Student: The target is a PEGA domain-containing protein from Nitrosomonas: MALEFIVVQYPEKREVFIDGQLCGLTDATLYIQTGTHRFHLGEPKNYHPSEIVQTIWNTNPLEPAVIVFEKEVST

The starting antibody Fv, numbered sequentially along each chain, is: VH: QVQLQQSGPRLVRPSQTLSLTCAISGDSVSSDLISWNWIRQSPSRGLEWLGYTLYFERWFNDYAVSVKSRITVNPDTSRNQFTLQLNSVTPEDTALYYCAREENNEGFDYWGQGTLVTVSS VL: QSALTQPASVSGSPGQSITISCTGTSSDIGYMDFVSWYQQHPDKAPKVLLYYVTKRPSGVSSRFSGSKSGNTASLTISGLQAEDQADYHCSSVTSNGYLVFGGGTKLTVL

Tutor: All structures and outcomes here come from computation, not from experiment.

Student: The first round is heavy-chain E102N. Glu102, in CDR-H3, hydrogen-bonds to the backbone of target Met1. What happens?

Tutor: Predicted binding is far weaker, and no reliable pose emerges. Glutamate probably suits the positively charged amino terminus of the target better than the shorter, neutral asparagine.

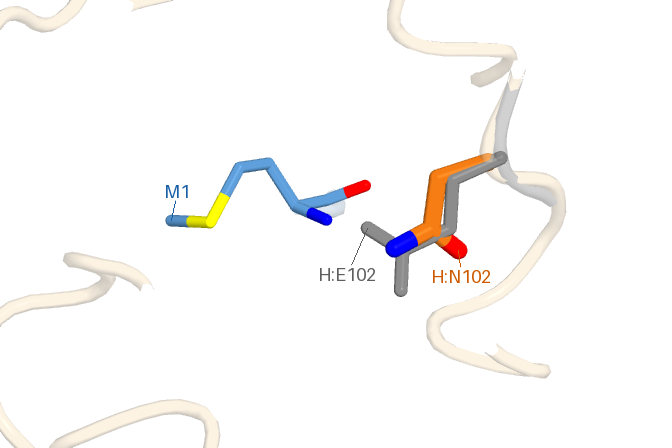
Heavy-chain E102N on the earlier pose beside target Met1, with the old side chain gray, the new one orange and the target blue. The close-ups each come from a single predicted structure, whose polar contacts are dashed; only those that persist from model to model count as bonds in the text.

Student: What about light-chain D33F/F34H, in CDR-L1? Both original residues rest against target Trp57, and Phe34 also meets target Thr34.

Tutor: The pair is predicted to bind much worse. With no trustworthy placement and two replacements at once, the cause stays open.

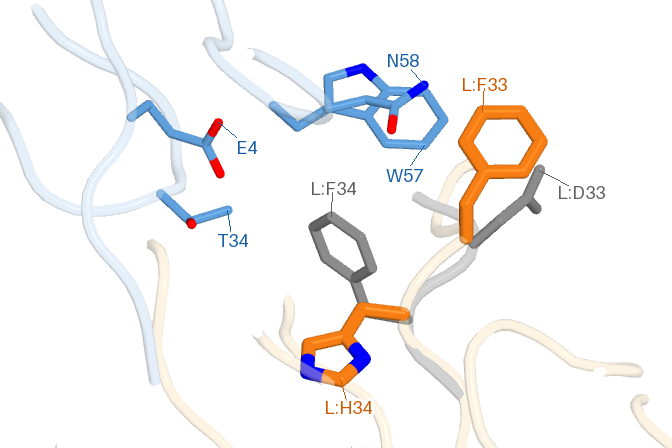
Light-chain D33F/F34H on the earlier pose, with target Glu4, Thr34, Trp57 and Asn58.

Student: Next is heavy-chain Y52K with light-chain D33P. Tyr52 lies against target Met1, and Asp33 against target Trp57.

Tutor: Predicted affinity is far lower, and the complex has no dependable arrangement. Lysine may put a charge beside the nonpolar methionine side chain, or proline may distort CDR-L1.

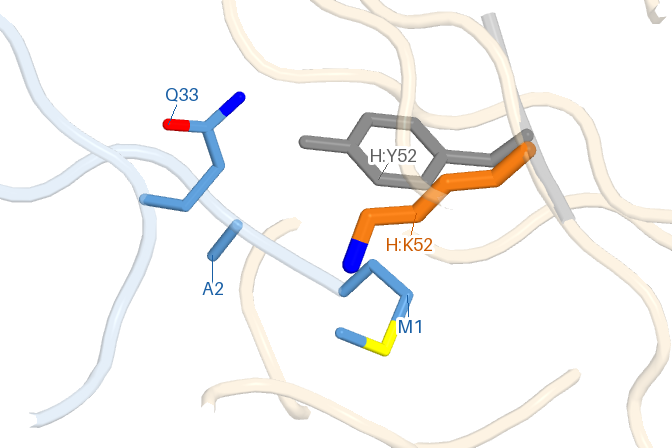
Heavy-chain Y52K on the earlier pose, near target Met1, Ala2 and Gln33.

Student: And heavy-chain S35K/F56L? Ser35 touches target Met1 and hydrogen-bonds to its backbone, while Phe56 covers target Leu3, Phe5 and Tyr31.

Tutor: Together they are predicted to impair binding severely, leaving the pose uncertain. Lysine might crowd the target's terminus, but this round cannot separate the replacements.

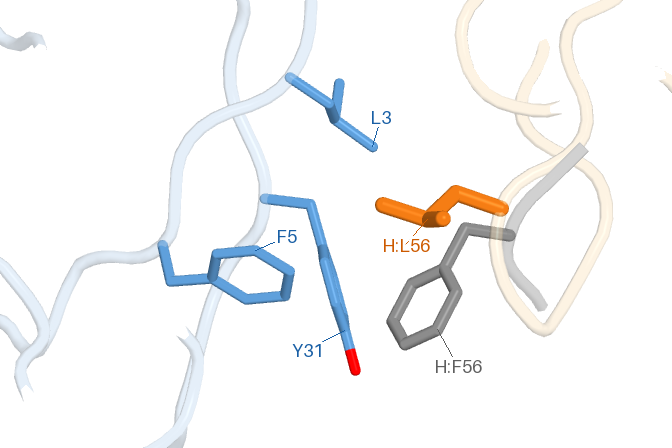
Heavy-chain F56L with target Leu3, Phe5 and Tyr31.

Student: How does heavy-chain F60V/N105H fare? Phe60 contacts target Leu3 and Tyr31. Asn105 touches target Met1 and hydrogen-bonds to its backbone and to target Thr34.

Tutor: It is predicted to bind far worse, with no credible pose. Lost aromatic surface or disrupted hydrogen bonds could each be responsible.

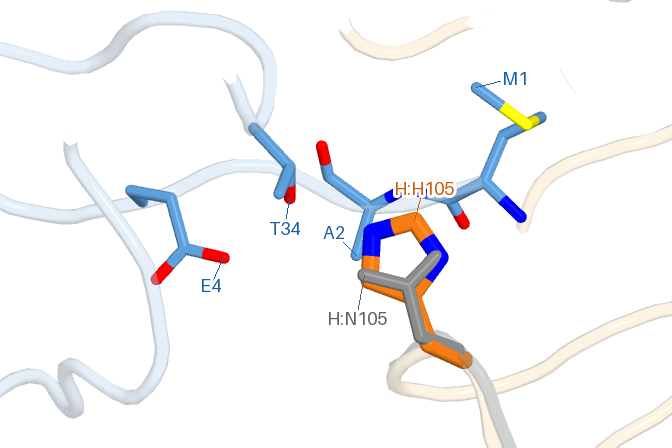
Heavy-chain N105H on the earlier pose, with target Met1, Ala2, Glu4 and Thr34.

Student: What does heavy-chain F56L do alone, where the ring meets target Leu3, Phe5 and Tyr31?

Tutor: Predicted binding is much weaker, again without a settled pose. Leucine is hydrophobic too, so this CDR-H2 position seems to need a broad aromatic face.

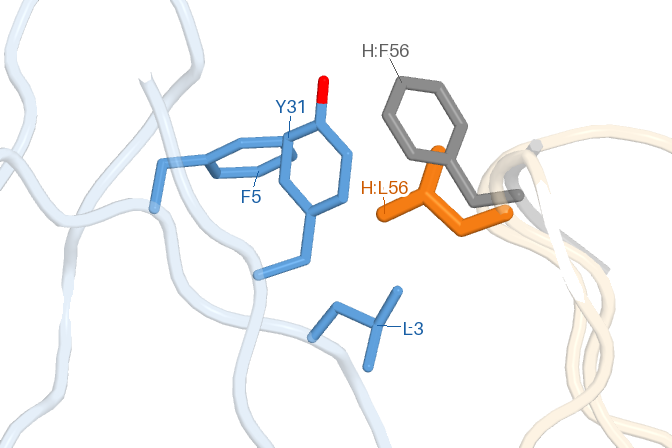
Heavy-chain F56L on the earlier pose, beside target Leu3, Phe5 and Tyr31.

Student: Light-chain F34I replaces the ring that touches target Thr34 and Trp57. What follows?

Tutor: Predicted affinity is far higher, and this variant succeeds the start as the current lead. Ile34 keeps only the Trp57 contact. Light-chain Met32 now reaches target Gly35 and light-chain Val93 meets target Thr34, although light-chain Ser95 loses a hydrogen bond to target Thr36. The smaller side chain may let its neighbors settle closer to the target.

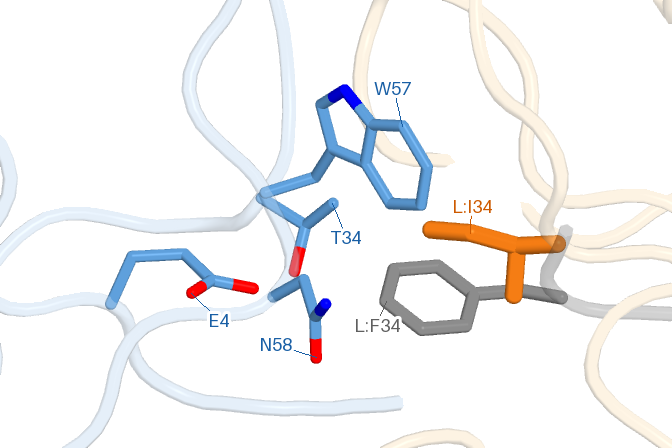
Light-chain F34I with target Glu4, Thr34, Trp57 and Asn58.

Student: Now light-chain M32T/G97V. Met32 spans target Thr34, Gly35, Thr55 and Trp57, while Gly97 only grazes target Met1 and Thr34.

Tutor: This is predicted to bind much worse than the current lead. The antibody sits differently, with its Thr32 on target Gln33 and its Val97 brushing target Tyr31. Losing methionine's reach or glycine's flexibility could explain it.

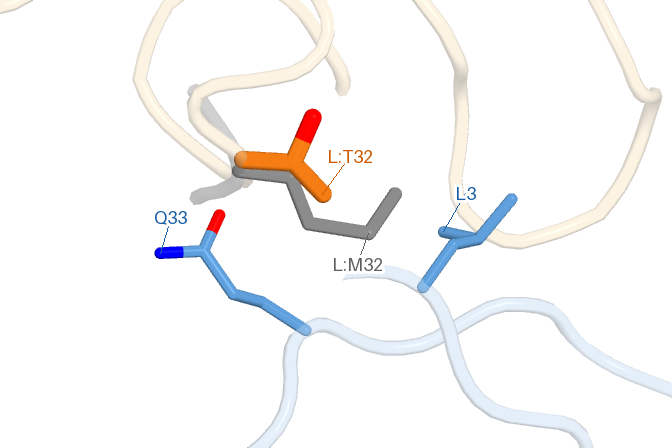
Light-chain M32T near target Leu3 and Gln33, with the old binder laid onto the new pose.

Student: What about heavy-chain L33A? Leu33, in CDR-H1, nestles against target Leu3, Phe5 and Pro61.

Tutor: The replacement is predicted to impair binding greatly. Alanine makes no lasting contact, presumably because it is too short to reach that hydrophobic patch.

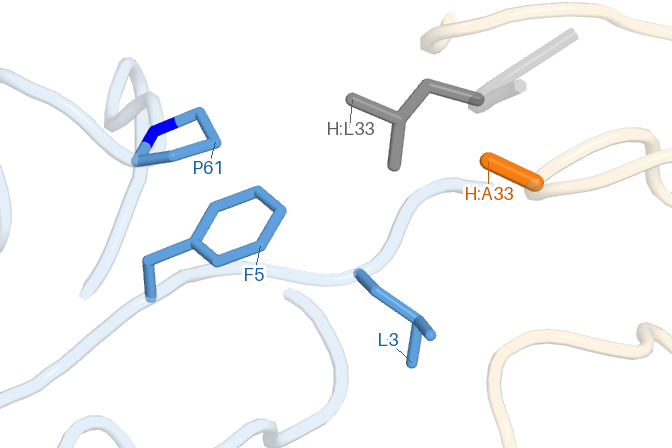
Heavy-chain L33A with target Leu3, Phe5 and Pro61.

Student: And heavy-chain N105V? In the current lead, Asn105 touches target Met1 and hydrogen-bonds to the target at Thr34 and the backbone of Met1 and Ala2.

Tutor: Predicted affinity is much lower. Valine touches target Met1 and Ala2 but makes none of those hydrogen bonds, and heavy-chain Ser35 loses its hold on Met1. The target's backbone here apparently needs a polar partner.

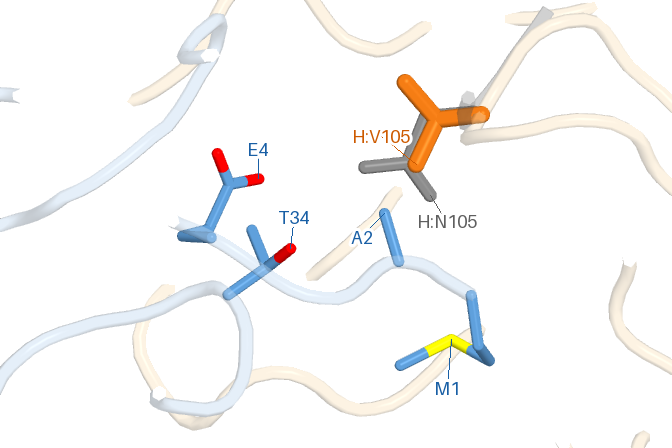
Heavy-chain N105V with target Met1, Ala2, Glu4 and Thr34.

Student: Suppose heavy-chain N105Q, at that same hydrogen-bonding site, comes with light-chain I34F, where isoleucine touches target Trp57.

Tutor: Predicted binding is far weaker. Gln105 bonds to target Thr34 and touches target Ala2, but the backbone bonds are gone. Phe34 contacts target Trp57 and Asn58, the neighboring light-chain changes that came with isoleucine reverse, and heavy-chain Ser35 stops packing against target Met1. Restoring phenylalanine probably contributes, so glutamine's share is unclear.

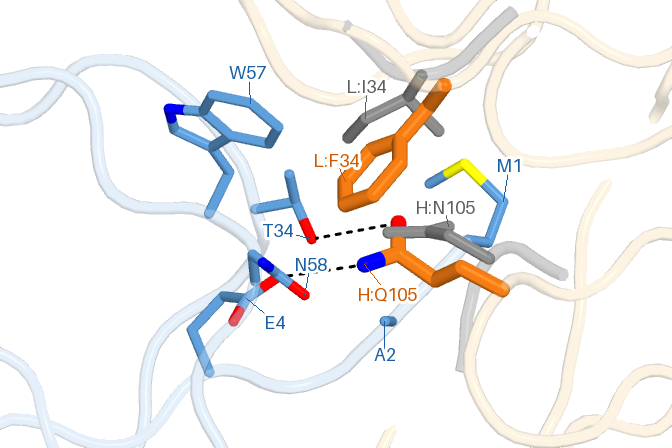
Heavy-chain N105Q and light-chain I34F with target Met1, Ala2, Thr34, Trp57 and Asn58.

Student: Next comes heavy-chain F56Y with light-chain Y31L. Phe56 lies on target Leu3, Phe5 and Tyr31, while the light chain's own Tyr31 just skims target Trp57.

Tutor: This pair is predicted to bind better, and both replacements join the current lead. Tyr56 keeps the same partners, consistent with a preference for a ring, and light-chain Leu31 lightly touches target Thr36 and Trp57. The contacts do not explain the gain, and neither replacement can be credited alone.

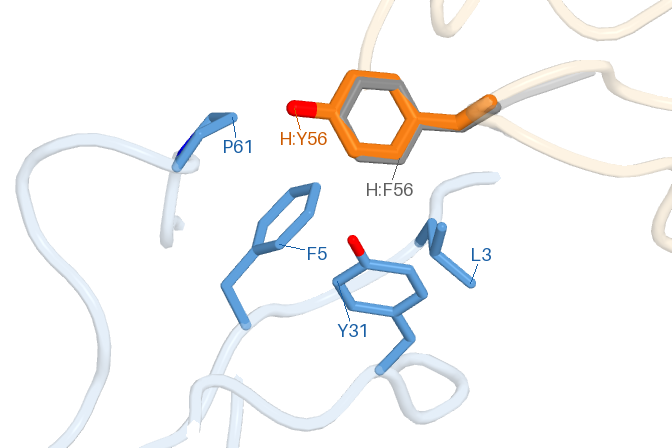
Heavy-chain F56Y with target Leu3, Phe5, Tyr31 and Pro61.

Student: What does heavy-chain L54Y do? Leu54, in CDR-H2, contacts target Leu3.

Tutor: It is predicted to impair binding sharply. Tyrosine still meets target Leu3, but heavy-chain Leu33 no longer does, and heavy-chain Ser35 and light-chain Leu99 lose their packing against target Met1. The larger ring may wedge the surfaces apart.

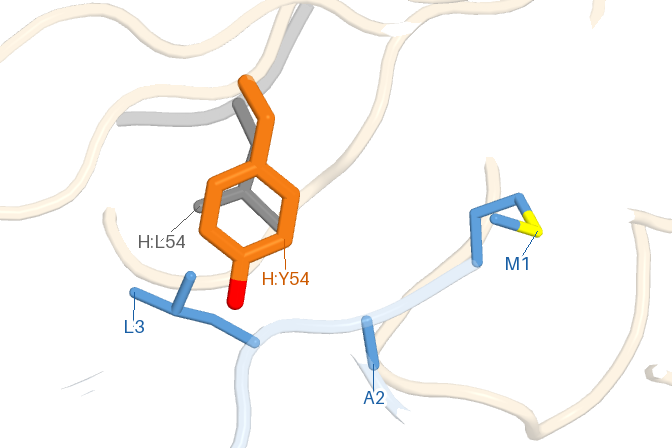
Heavy-chain L54Y with target Met1, Ala2 and Leu3.

Student: And light-chain S95D, in CDR-L3? Ser95 hydrogen-bonds to target Thr36, backbone to backbone.

Tutor: Predicted affinity is about the same, so the current lead keeps serine. Aspartate preserves the bond, plausibly because the side chain takes no part in it, although heavy-chain Ser35 loses its hydrogen bond to target Met1.

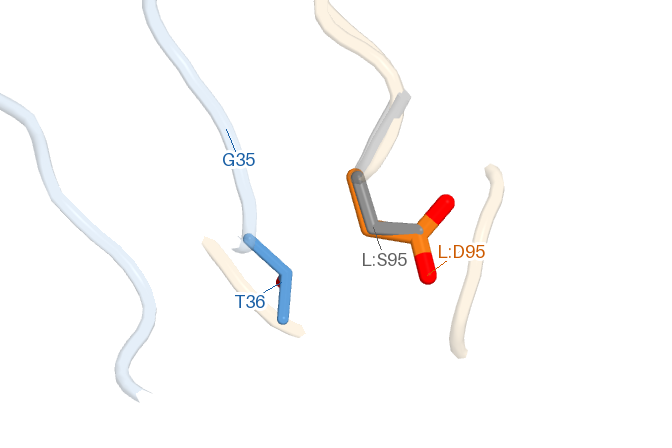
Light-chain S95D with target Gly35 and Thr36.

Student: How about heavy-chain Y56D, at the ring covering target Leu3, Phe5 and Tyr31?

Tutor: The variant is predicted to bind far worse. It adopts another pose, with Asp56 against target Gly35 and hydrogen-bonded to the backbone of target Thr36. A small, charged residue likely cannot stand in for a ring on the nonpolar patch.

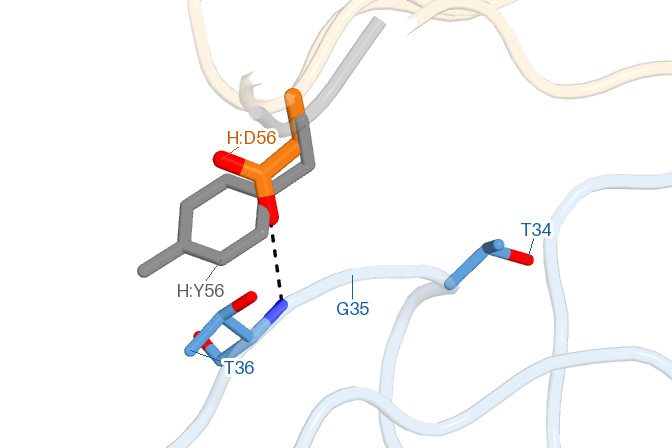
Heavy-chain Y56D near target Thr34, Gly35 and Thr36, with the old binder laid onto the new pose.

Student: Light-chain N96K changes a residue that hardly reaches target Thr34. What is the result?

Tutor: Predicted binding is essentially unchanged, and the current lead stays. Lys96 makes a backbone hydrogen bond to target Gln33, which seems to add little.

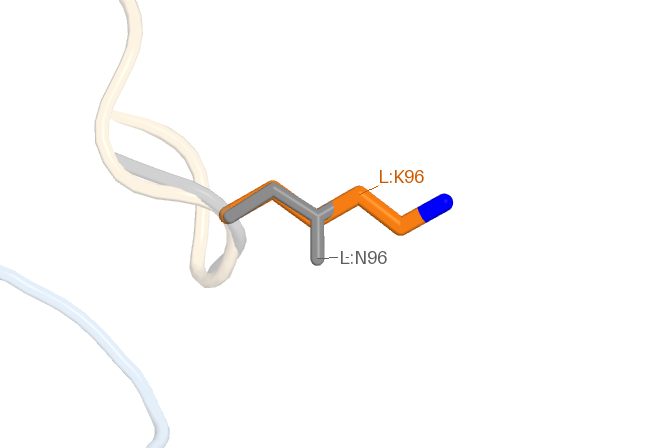
Light-chain N96K, with no target residue near enough to draw.

Student: And heavy-chain S35N, where serine both touches target Met1 and bonds to its backbone?

Tutor: Predicted affinity is lower. Asn35 keeps the bond but not the packing, and heavy-chain Glu102 loses its own bond to target Met1, though light-chain Val93 gains a contact there. The bulkier amide may nudge the terminus out of place.

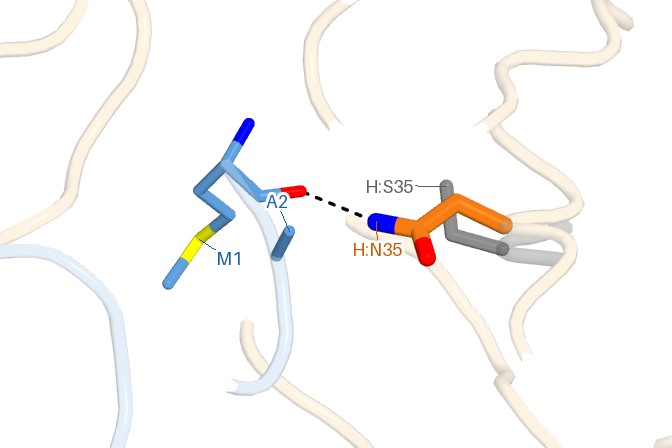
Heavy-chain S35N with target Met1 and Ala2.

Student: Which design ranks highest overall?

Tutor: The one carrying heavy-chain F56Y and light-chain Y31L/F34I. Its predicted binding is far stronger than the start's, with moderate confidence in the modelled interface. Its sequence is: VH: QVQLQQSGPRLVRPSQTLSLTCAISGDSVSSDLISWNWIRQSPSRGLEWLGYTLYYERWFNDYAVSVKSRITVNPDTSRNQFTLQLNSVTPEDTALYYCAREENNEGFDYWGQGTLVTVSS VL: QSALTQPASVSGSPGQSITISCTGTSSDIGLMDIVSWYQQHPDKAPKVLLYYVTKRPSGVSSRFSGSKSGNTASLTISGLQAEDQADYHCSSVTSNGYLVFGGGTKLTVL

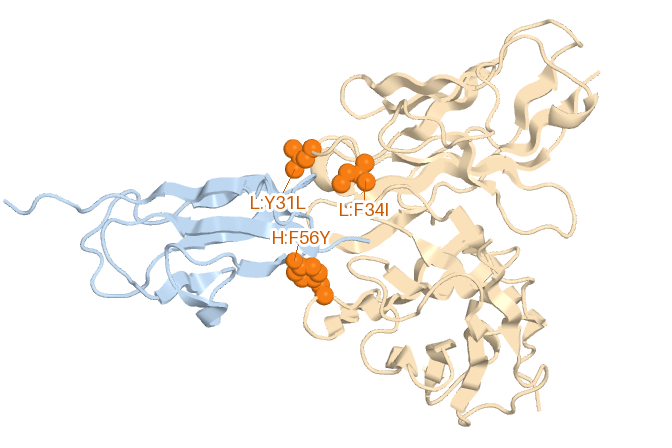
The whole final complex, with the target pale blue, the binder pale orange and side chains that differ from the start as orange spheres.

Student: So what does this target want from a binder?

Tutor: The predictions favor a snug pocket for target Met1. Heavy-chain Ser35, Glu102 and Asn105 supply small, acidic and amide partners for its backbone, while heavy-chain Trp49 and Tyr52 and light-chain Leu99 pack around it. For the patch formed by target Leu3, Phe5 and Tyr31, they favor leucines at heavy-chain 33 and 54 and an aromatic ring at 56, with heavy-chain Phe60 alongside. Near target Trp57, isoleucine is preferred to phenylalanine at light-chain 34, beside the wide-reaching light-chain Met32. Light-chain 95 and 96 bond through their backbones and each tolerate the charged replacement tried.

On the heavy chain, the predictions argue against enlarging 35 or 54, shrinking 33, removing the ring at 56, or giving up the hydrogen bonds from 102 and 105 to the target's amino terminus.